# Recognition of a Cache domain surface by a helical minibinder

A tryptophan on a helix of the target stands at the centre of this site, where the first and third helices of a 67-residue minibinder close around its broad ring. The target is a Cache type 2 domain-containing protein from an unclassified Massilia, and the sequence shown may cover only one domain.

Target sequence: MKPQFAALALALVAAASPAAGPAAKDAEDLVAQGAVFLRTRGKAELIRRINARDPMFYRGDLYLHMRDARTGVMLAHPLTPWQIGQDLLDVPDATGRKYRREIIELAATRGKGWVDYTYKNPADGRAQPRSNYIARVGDVVLESSIDKK

Starting binder: MSRNLTEEERREFNNLIVKAVLLMFYLPAVEDDPQYQSIIEKLRSNGFDVEEELRAMGEEMAESFPQ

In silico complex, binder last:
């Protein structure tokens, strides 16, 4: 018999811990995994995997994306194909930040770190502060964002 | 006015359309923004139906964003 009475204990454990989205460590780990993959399997294969939402790099609310380190042009993104190939450096976020320029500058000066931005849902206009972890690997920047609490 | 566009021109104009829609999303008074104004004028002077292009791209963006 399946442990359905033990499932009550599992349900209590799940109910005792509120569901939380990805944490900063999760974004950092995903970017690090992307960097290893990039160095071992190459840029074209990583682009293909990201765009295809391969589970290695896409976990719903946690996913990898990648841009050119010099130009900031998006090279791969699992959710927003309309961004790929676009020069958007001067487009602000919902708070007026040109965060894409901040990403390129951080990658050029420190190689890695966090850049905050505010995403705005076009369907309902709701703003969500986000934190984007970035790391430069050669000529690209690997990125993963989480909600900012 | 309809004309044949090179592949490079299509990419350039698509970039302008994407920018215009994003500025519309984020700026509270987008009609006063010089970047937005410049984009709209360039699209109109090249024969685009600006309202339709921005509407179609905005729909594409809305379908791409997670809930």
């Amino acid at each position: 018999m399946k442990p359905q009475f033990a499932a009550l204990a599992l349900a209590l454990v799940a109910a005792a811990s509120p569901a939380a989205g990805p944490a900063a460590k999760d974004a950092e780990d995903l970017v690090a995994q992307g960097a290893v993959f990039l160095r071992t399997r190459g840029k074209a294969e990583l682009i293909r995997r990201i765009n295809a939402r391969d589970p290695m790099f896409y976990r719903g609310d946690l996913y990898l994306h990648m841009r050119d380190a010099r130009t900031g042009v998006m090279l791969a993104h699992p959710l927003t194909p309309w961004q790929i190939g676009q020069d958007l450096l001067d487009v602000p976020d919902a708070t007026g930040r040109k965060y894409r320029r901040e990403i390129i500058e951080l990658a050029a000066t420190r190689g890695k770190g966090w850049v905050d931005y505010t995403y705005k849902n076009p369907a309902d206009g709701r703003a969500q502060p986000r934190s984007n972890y970035i790391a430069r690997v050669g000529d690209v920047v690997l990125e993963s964002s989480i909600d900012k609490k | 006015m309809s004309r044949n566009l090179t592949e490079e021109e299509r990419r350039e104009f698509n970039n302008l359309i994407v920018k215009a829609v994003l500025l519309m999303f984020y700026l509270p008074a987008v009609e006063d923004d010089p970047q937005y104004q410049s984009i709209i004028e360039k699209l109109r002077s090249n024969g685009f139906d600006v309202e339709e292009e921005l509407r179609a791209m905005g729909e594409e963006m809305a379908e791409s964003f997670p809930q």

All structures and binding outcomes here are predictions, with no affinity measurements behind them.

In the starting complex, that tryptophan, target Trp82, meets binder Val18, Leu22, Glu60 and Met61. The binder's first helix also follows the target loop from Gln86 to Ala94, while its third helix and tail lie near target Thr80 and the stretch from Tyr119 to Ala123. Each candidate is made from the best design so far, called the reference, and compared with it. All mutations are in the binder.

## The end of the third helix and the tail

The first candidate combines Ser64 to Met, Pro66 to Ala and Gln67 to Glu. Ser64 rests against target Thr80, Pro66 grazes target Asn121, and Gln67 has no lasting partner. Predicted binding is weaker, so the starting design remains the reference. Met64 lies against target Pro81 and Trp82, the new tail residues hold no contact, and binder Asn15 gains packing against target Asp87. A long side chain may fit poorly beside Thr80, though this candidate cannot separate the mutations.

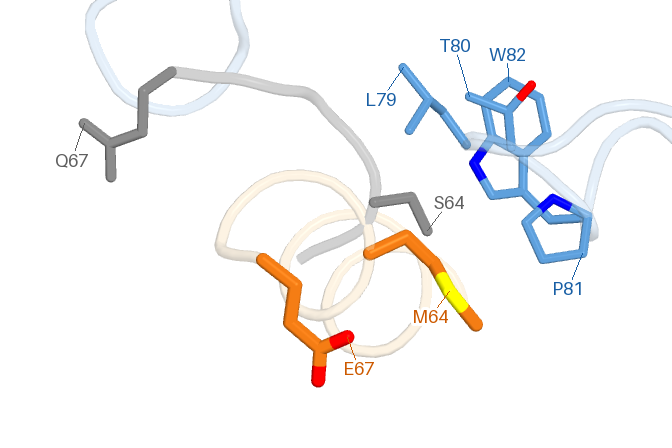
Ser64 to Met and Gln67 to Glu, with old side chains in gray, new ones in orange, and target Leu79, Thr80, Pro81 and Trp82 in blue. The close-ups each come from a single predicted structure, whose polar contacts are dashed; some don't hold up in repeat predictions, and the text doesn't count them.

Gln67 to Glu, made alone, puts a negative charge on the unengaged terminal side chain. Predicted binding is about the same, and the mutation is not kept. Glu67 only brushes target Leu79, which suggests that this position contributes little.

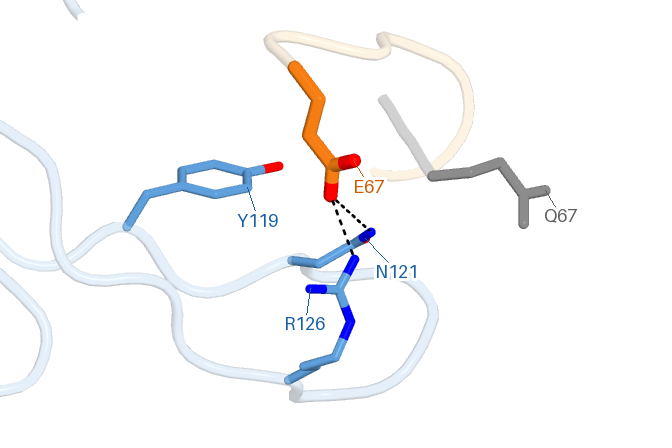
Gln67 to Glu, with the old binder laid onto the new pose, near target Tyr119, Asn121 and Arg126.

## The first helix and its neighbours

The next candidate changes Lys19 to Leu, Leu22 to Met and Phe65 to Met. On the first helix, Lys19 lies against target Val91, and Leu22 sits among target Trp82, Leu88 and Val91. Phe65, in the tail, covers target Thr80 and Tyr119. Predicted binding is far weaker, and the binder can no longer be placed reliably. Flexible methionines may be poor substitutes for a branched leucine and a flat ring, but there are no new contacts to confirm this.

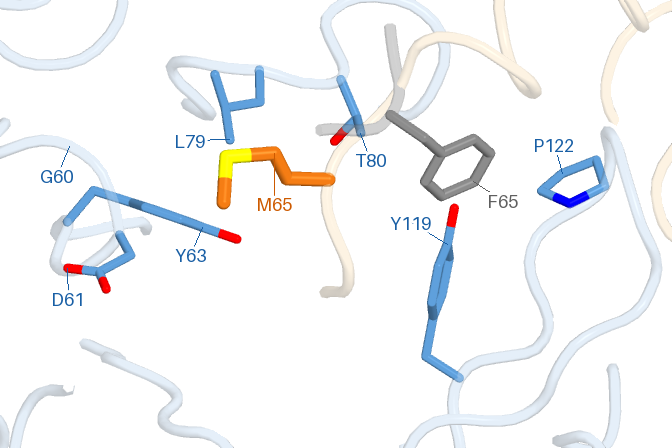
Phe65 to Met among target residues including Tyr63, Leu79, Thr80, Tyr119 and Pro122.

Another candidate joins Leu22 to Phe with Leu27 to Ile and Glu60 to Asn. Leu22 occupies the nonpolar patch beside target Trp82, Glu60 leans on the same ring from the third helix, and loop residue Leu27 just reaches target Pro92. The result is much weaker predicted binding, with no dependable bound arrangement. Phenylalanine may be too bulky for the patch. Both candidates that replace Leu22 fare badly, although neither isolates that change.

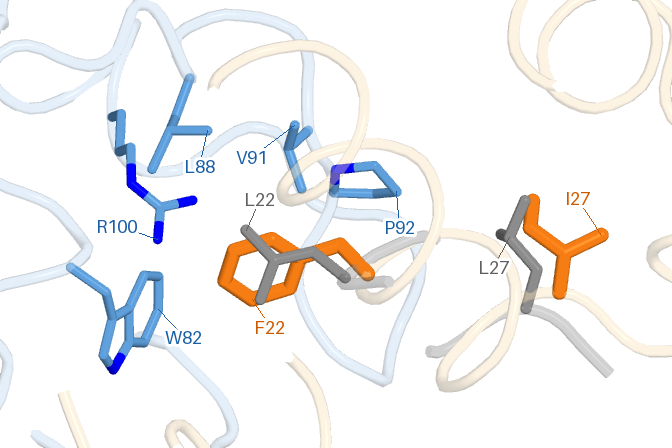
Leu22 to Phe and Leu27 to Ile beside target Trp82, Leu88, Val91, Pro92 and Arg100.

Asn15 to His, Leu23 to Ala and Tyr26 to Trp come together along the first helix. Asn15 hydrogen-bonds to the backbone of target Asp87, Leu23 meets target Pro92, and Tyr26 lies across target Asp93, Ala94 and Lys120. Binding is predicted to be far weaker, and the complex is too uncertain to read. A disturbed hydrogen bond, lost nonpolar surface or an oversized ring could each contribute.

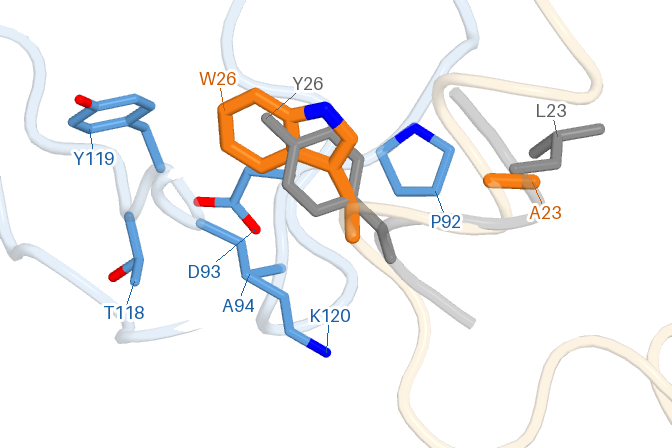
Tyr26 to Trp and Leu23 to Ala near target Pro92 through Ala94 and Thr118 through Lys120.

Asn15 to Ser alters only the residue that bonds to the backbone of target Asp87. This single mutation makes predicted binding far weaker and leaves the binder's position unresolved, so the starting design is still the reference. Serine can form hydrogen bonds, but it is shorter than asparagine and lacks the amide. A backbone partner has little freedom to move toward it, so reach and geometry probably matter more here than polarity alone. The same demand could disfavor histidine.

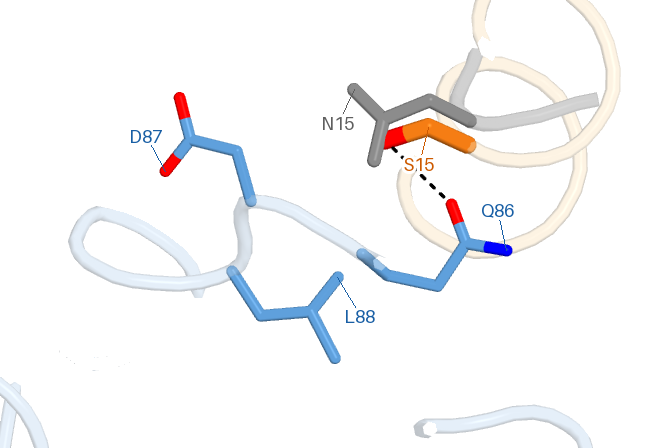
Asn15 to Ser beside target Gln86, Asp87 and Leu88.

## The third helix and tail around target Trp82 and Pro122

The following candidate carries Leu27 to Ile, Glu60 to Lys and Ala62 to Ile. Glu60 rests on target Trp82, while Leu27 and Ala62 make only glancing contact with target Pro92 and Pro122, respectively. Predicted binding is stronger, and all three mutations pass into a new reference.

Ile62 now sits against Pro122, whereas Ile27 touches Pro92 lightly and Lys60 only skims Trp82. A proline ring offers a nonpolar surface that isoleucine can cover and alanine's methyl group can scarcely reach. This is a plausible source of the gain, but the charge reversal at position 60 or the altered branching at position 27 may share in it.

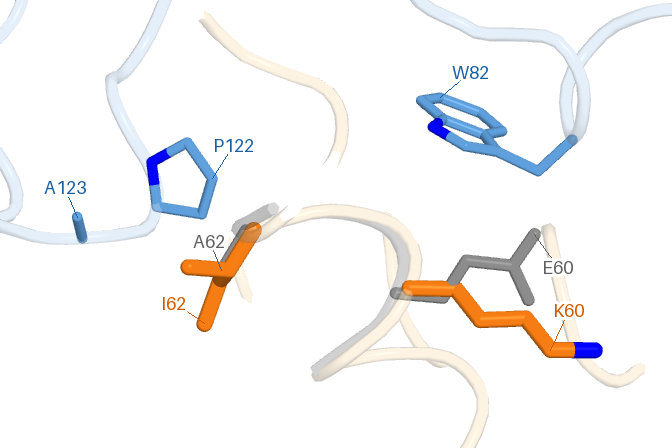
Ala62 to Ile and Glu60 to Lys with target Trp82, Pro122 and Ala123.

Pro66 to Ala removes a tail ring that, in this reference, lies against target Leu79. Predicted binding is essentially unchanged, and proline stays. Ala66 has no persistent partner, while binder Gln67 gains a hydrogen bond to target Arg53. The tail seems able to trade one peripheral contact for another.

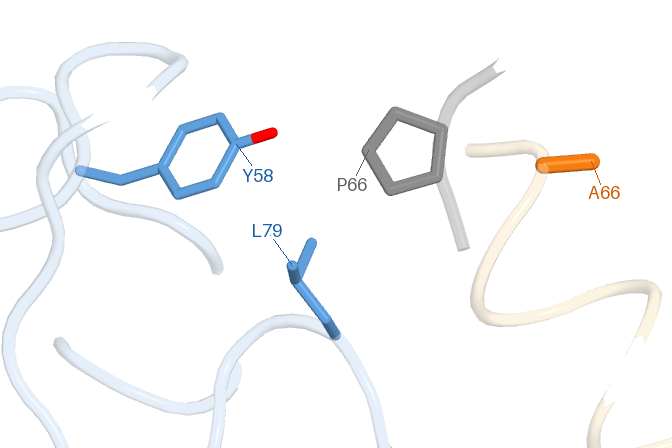
Pro66 to Ala near target Tyr58 and Leu79.

## Between target Ala94 and Lys120

Tyr26 to Gln replaces the aromatic ring that lies on target Asp93, Ala94 and Lys120 at the end of the binder's first helix. The candidate shows stronger predicted binding and becomes the reference.

Gln26 still lies along Lys120 and now hydrogen-bonds to the backbones of both Ala94 and Lys120. An amide can donate and accept hydrogen bonds, which suits it to bridging this loop and strand of the target. Since the mutation stands alone, the gain belongs to it, and the likely reason is that glutamine satisfies backbone groups that tyrosine merely covers.

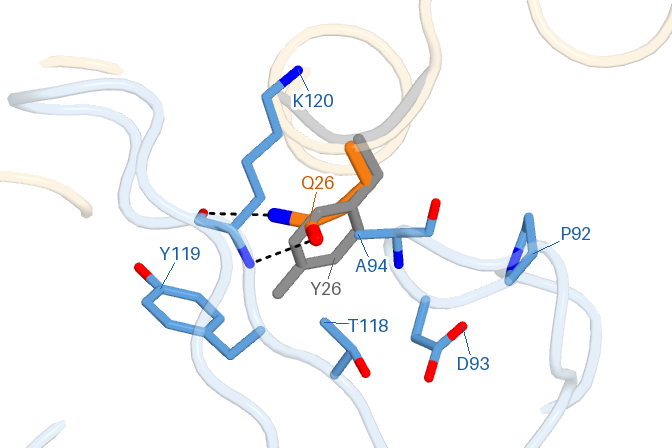
Tyr26 to Gln among target residues including Asp93, Ala94, Tyr119 and Lys120.

## The rim at target Thr80 and Pro122

Ser64 to Met, Pro66 to Ala and Gln67 to Glu are now made on this reference. Here Ser64 both touches target Thr80 and hydrogen-bonds to target Trp82. Pro66 grazes target Leu79, and Gln67 grazes target Asn121 and Ala123. Predicted binding comes out weaker, and the mutations are dropped. Met64 meets target Pro81 and Trp82 without the hydrogen bond, Ala66 is unengaged, and Glu67 just reaches target Arg53. Binder Asn15 also loses a backbone hydrogen bond to target Gln86, and binder Val18 leaves target Leu88, suggesting that changes at this edge can shift the first helix.

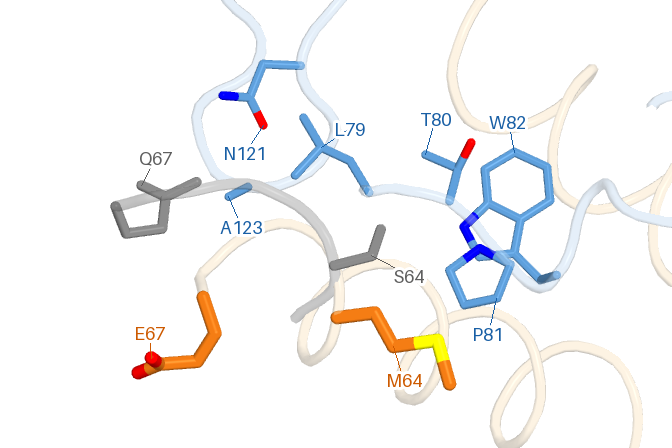
Ser64 to Met and Gln67 to Glu with target Leu79 through Trp82, Asn121 and Ala123.

The next candidate pairs Ile62 to Trp with Pro66 to Ala and Gln67 to Glu, replacing the isoleucine on target Pro122 and the same lightly engaged tail residues. It too is predicted to bind more weakly than the reference. Trp62 spreads over target Pro122 and Ala123, Ala66 has no partner, and Glu67 forms a salt bridge with target Arg53. The first helix, however, again loses its Asn15 bond to target Gln86 and its Val18 contact with target Leu88. Gains at the rim apparently do not repay losses nearer the centre.

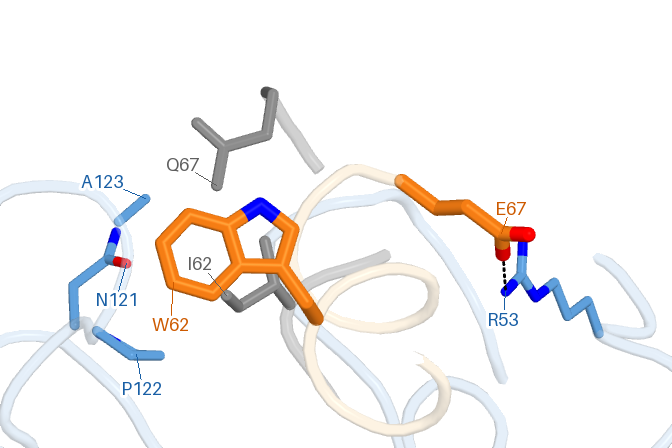
Ile62 to Trp and Gln67 to Glu near target Arg53, Asn121, Pro122 and Ala123.

Ile62 to Trp by itself changes just the side chain resting on target Pro122. Predicted binding weakens, so isoleucine is retained. Trp62 now lies on target Ala123 instead. Since tryptophan also fares poorly in a candidate where it reaches Pro122, its bulk and shape are a likelier problem than the loss of that contact.

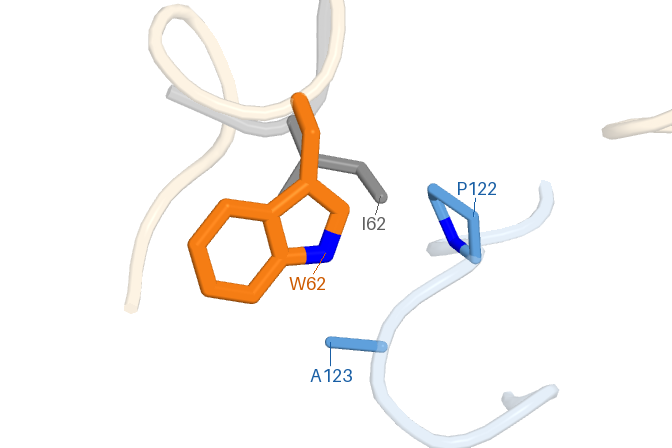
Ile62 to Trp beside target Pro122 and Ala123.

## Across both helices and the chain ends

Ser2 to Asp, Gln26 to Tyr and Ile62 to Trp form the next candidate. Ser2 makes no regular contact, Gln26 bridges the backbones of target Ala94 and Lys120, and Ile62 covers target Pro122. Predicted binding is far weaker, and the reference stands. Asp2 remains free, Tyr26 returns to target Asp93, Ala94 and Lys120, and Trp62 meets Pro122. Binder Phe25 gains packing and a backbone hydrogen bond with Lys120, but binder Val18 leaves target Leu88, and binder Ser64 loses both target Thr80 and Trp82. The two large rings may unseat the binder while also costing it the glutamine bridge.

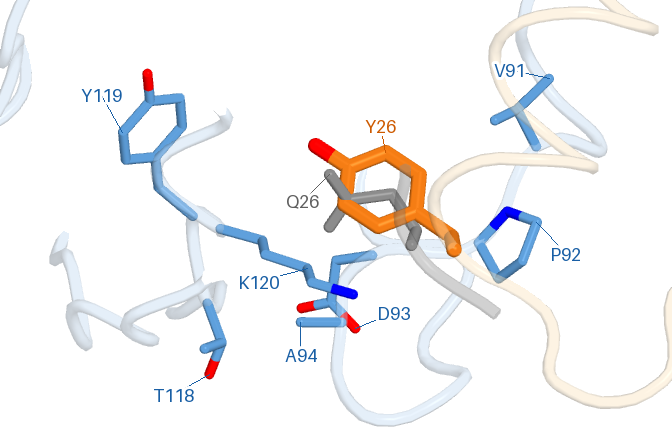
Gln26 to Tyr with target Val91 through Ala94 and Thr118 through Lys120.

Pro66 to Ala is made alone on the present reference, where the proline only brushes target Leu79. There is little change in predicted binding, and the mutation is not adopted. Ala66 holds no contact, and binder Ser64 comes away from target Thr80, so that packing alone appears dispensable.

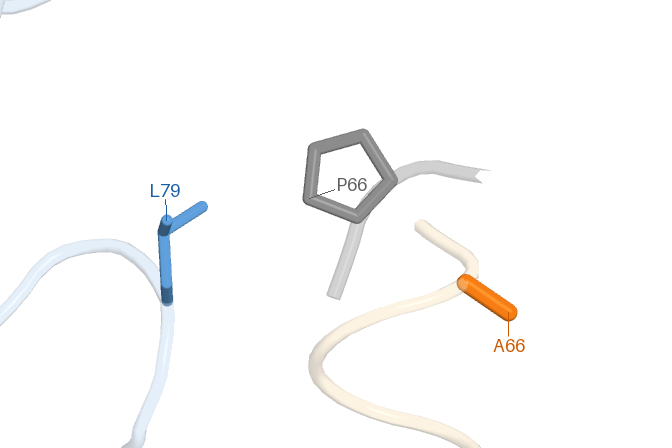
Pro66 to Ala beside target Leu79.

Another candidate combines Gln26 to Tyr, Ile62 to Trp and Gln67 to Glu. These replace the bridge between target Ala94 and Lys120, the cover on target Pro122, and a faint contact with target Asn121 and Ala123. Weaker predicted binding leaves the reference in place. Tyr26 lies on target Asp93, Ala94 and Lys120, Trp62 meets Pro122, and Glu67 is free. Binder Phe25 again engages Lys120, while binder Asn15 loses its bond to target Gln86 and binder Val18 leaves target Gln86 and Leu88. Binder Ser64 keeps its contacts, which may explain why the penalty is smaller than in the other candidate with both rings.

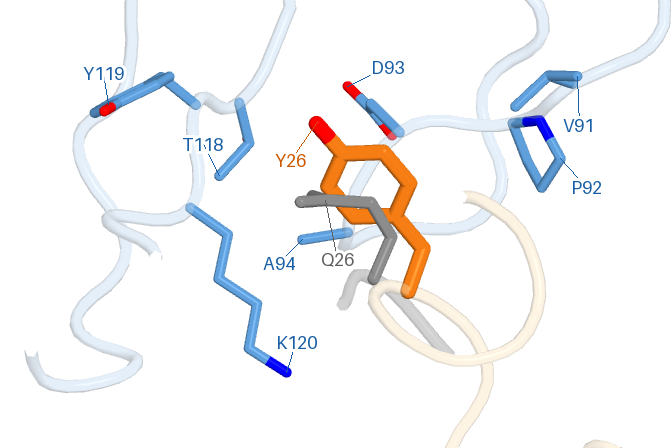
Gln26 to Tyr among target residues including Pro92, Asp93, Ala94 and Lys120.

Ser64 to Met, on its own, replaces the small residue that touches target Thr80 and hydrogen-bonds to target Trp82. Predicted binding is weaker, and serine stays. Met64 rests only on target Pro81. Every candidate with this methionine falls behind its reference, which suggests that the position suits a compact side chain, with the hydroxyl a possible further benefit.

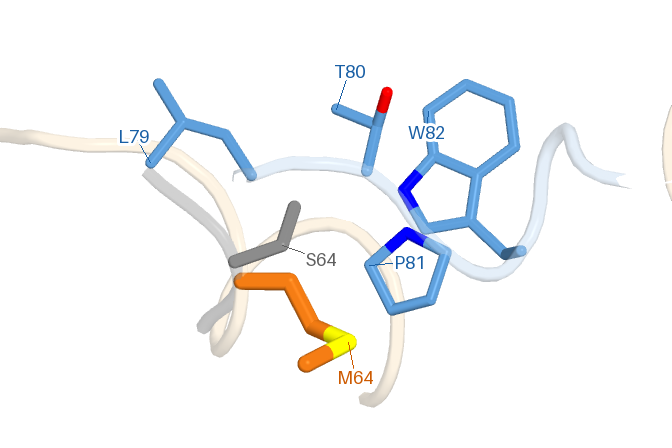
Ser64 to Met with target Leu79, Thr80, Pro81 and Trp82.

## The whole interface

The best design carries Tyr26 to Gln, Leu27 to Ile, Glu60 to Lys and Ala62 to Ile. Its predicted binding is far stronger than that of the starting binder, and its interface is modelled with confidence.

Best design: MSRNLTEEERREFNNLIVKAVLLMFQIPAVEDDPQYQSIIEKLRSNGFDVEEELRAMGEKMIESFPQ

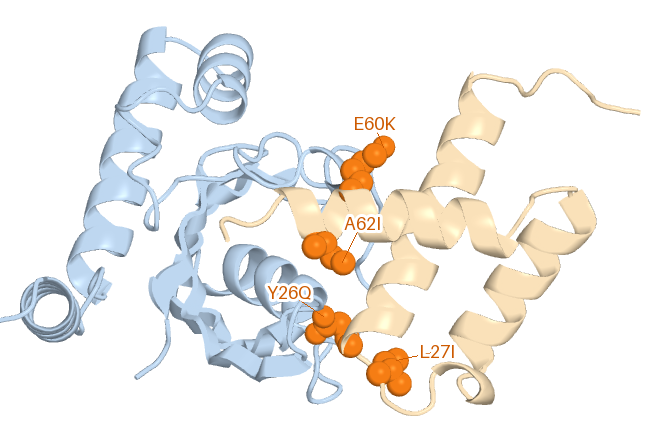
The whole complex, with the target in pale blue, the binder in pale orange, and side chains that differ from the start as orange spheres.

The predictions favor a binder that surrounds target Trp82 with closely fitted side chains. Binder Val18 and Leu22 cover that ring and target Leu88 from the first helix, while Lys60 and Met61 meet it from the third. Binder Lys19, Leu23 and Ile27 extend the packing over target Val91 and Pro92, binder Phe25 and Ile62 cover target Pro122, and binder Phe65 lies on target Thr80 and Tyr119. Most of these roles are inferred from the modelled complex and are not tested singly.

The clearest preferences are for asparagine at binder position 15, reaching the backbone of target Asp87; glutamine at 26, bridging target Ala94 and Lys120; a medium-sized nonpolar residue at 62; and a small hydroxyl side chain at 64. The changes tried at positions 66 and 67 matter little. The predictions disfavor shortening Asn15, placing large rings at 26 or 62, lengthening Ser64 and, less certainly, replacing Leu22 or Phe65. They also count against extra contact at the rim when it loosens the first helix's hold on the target.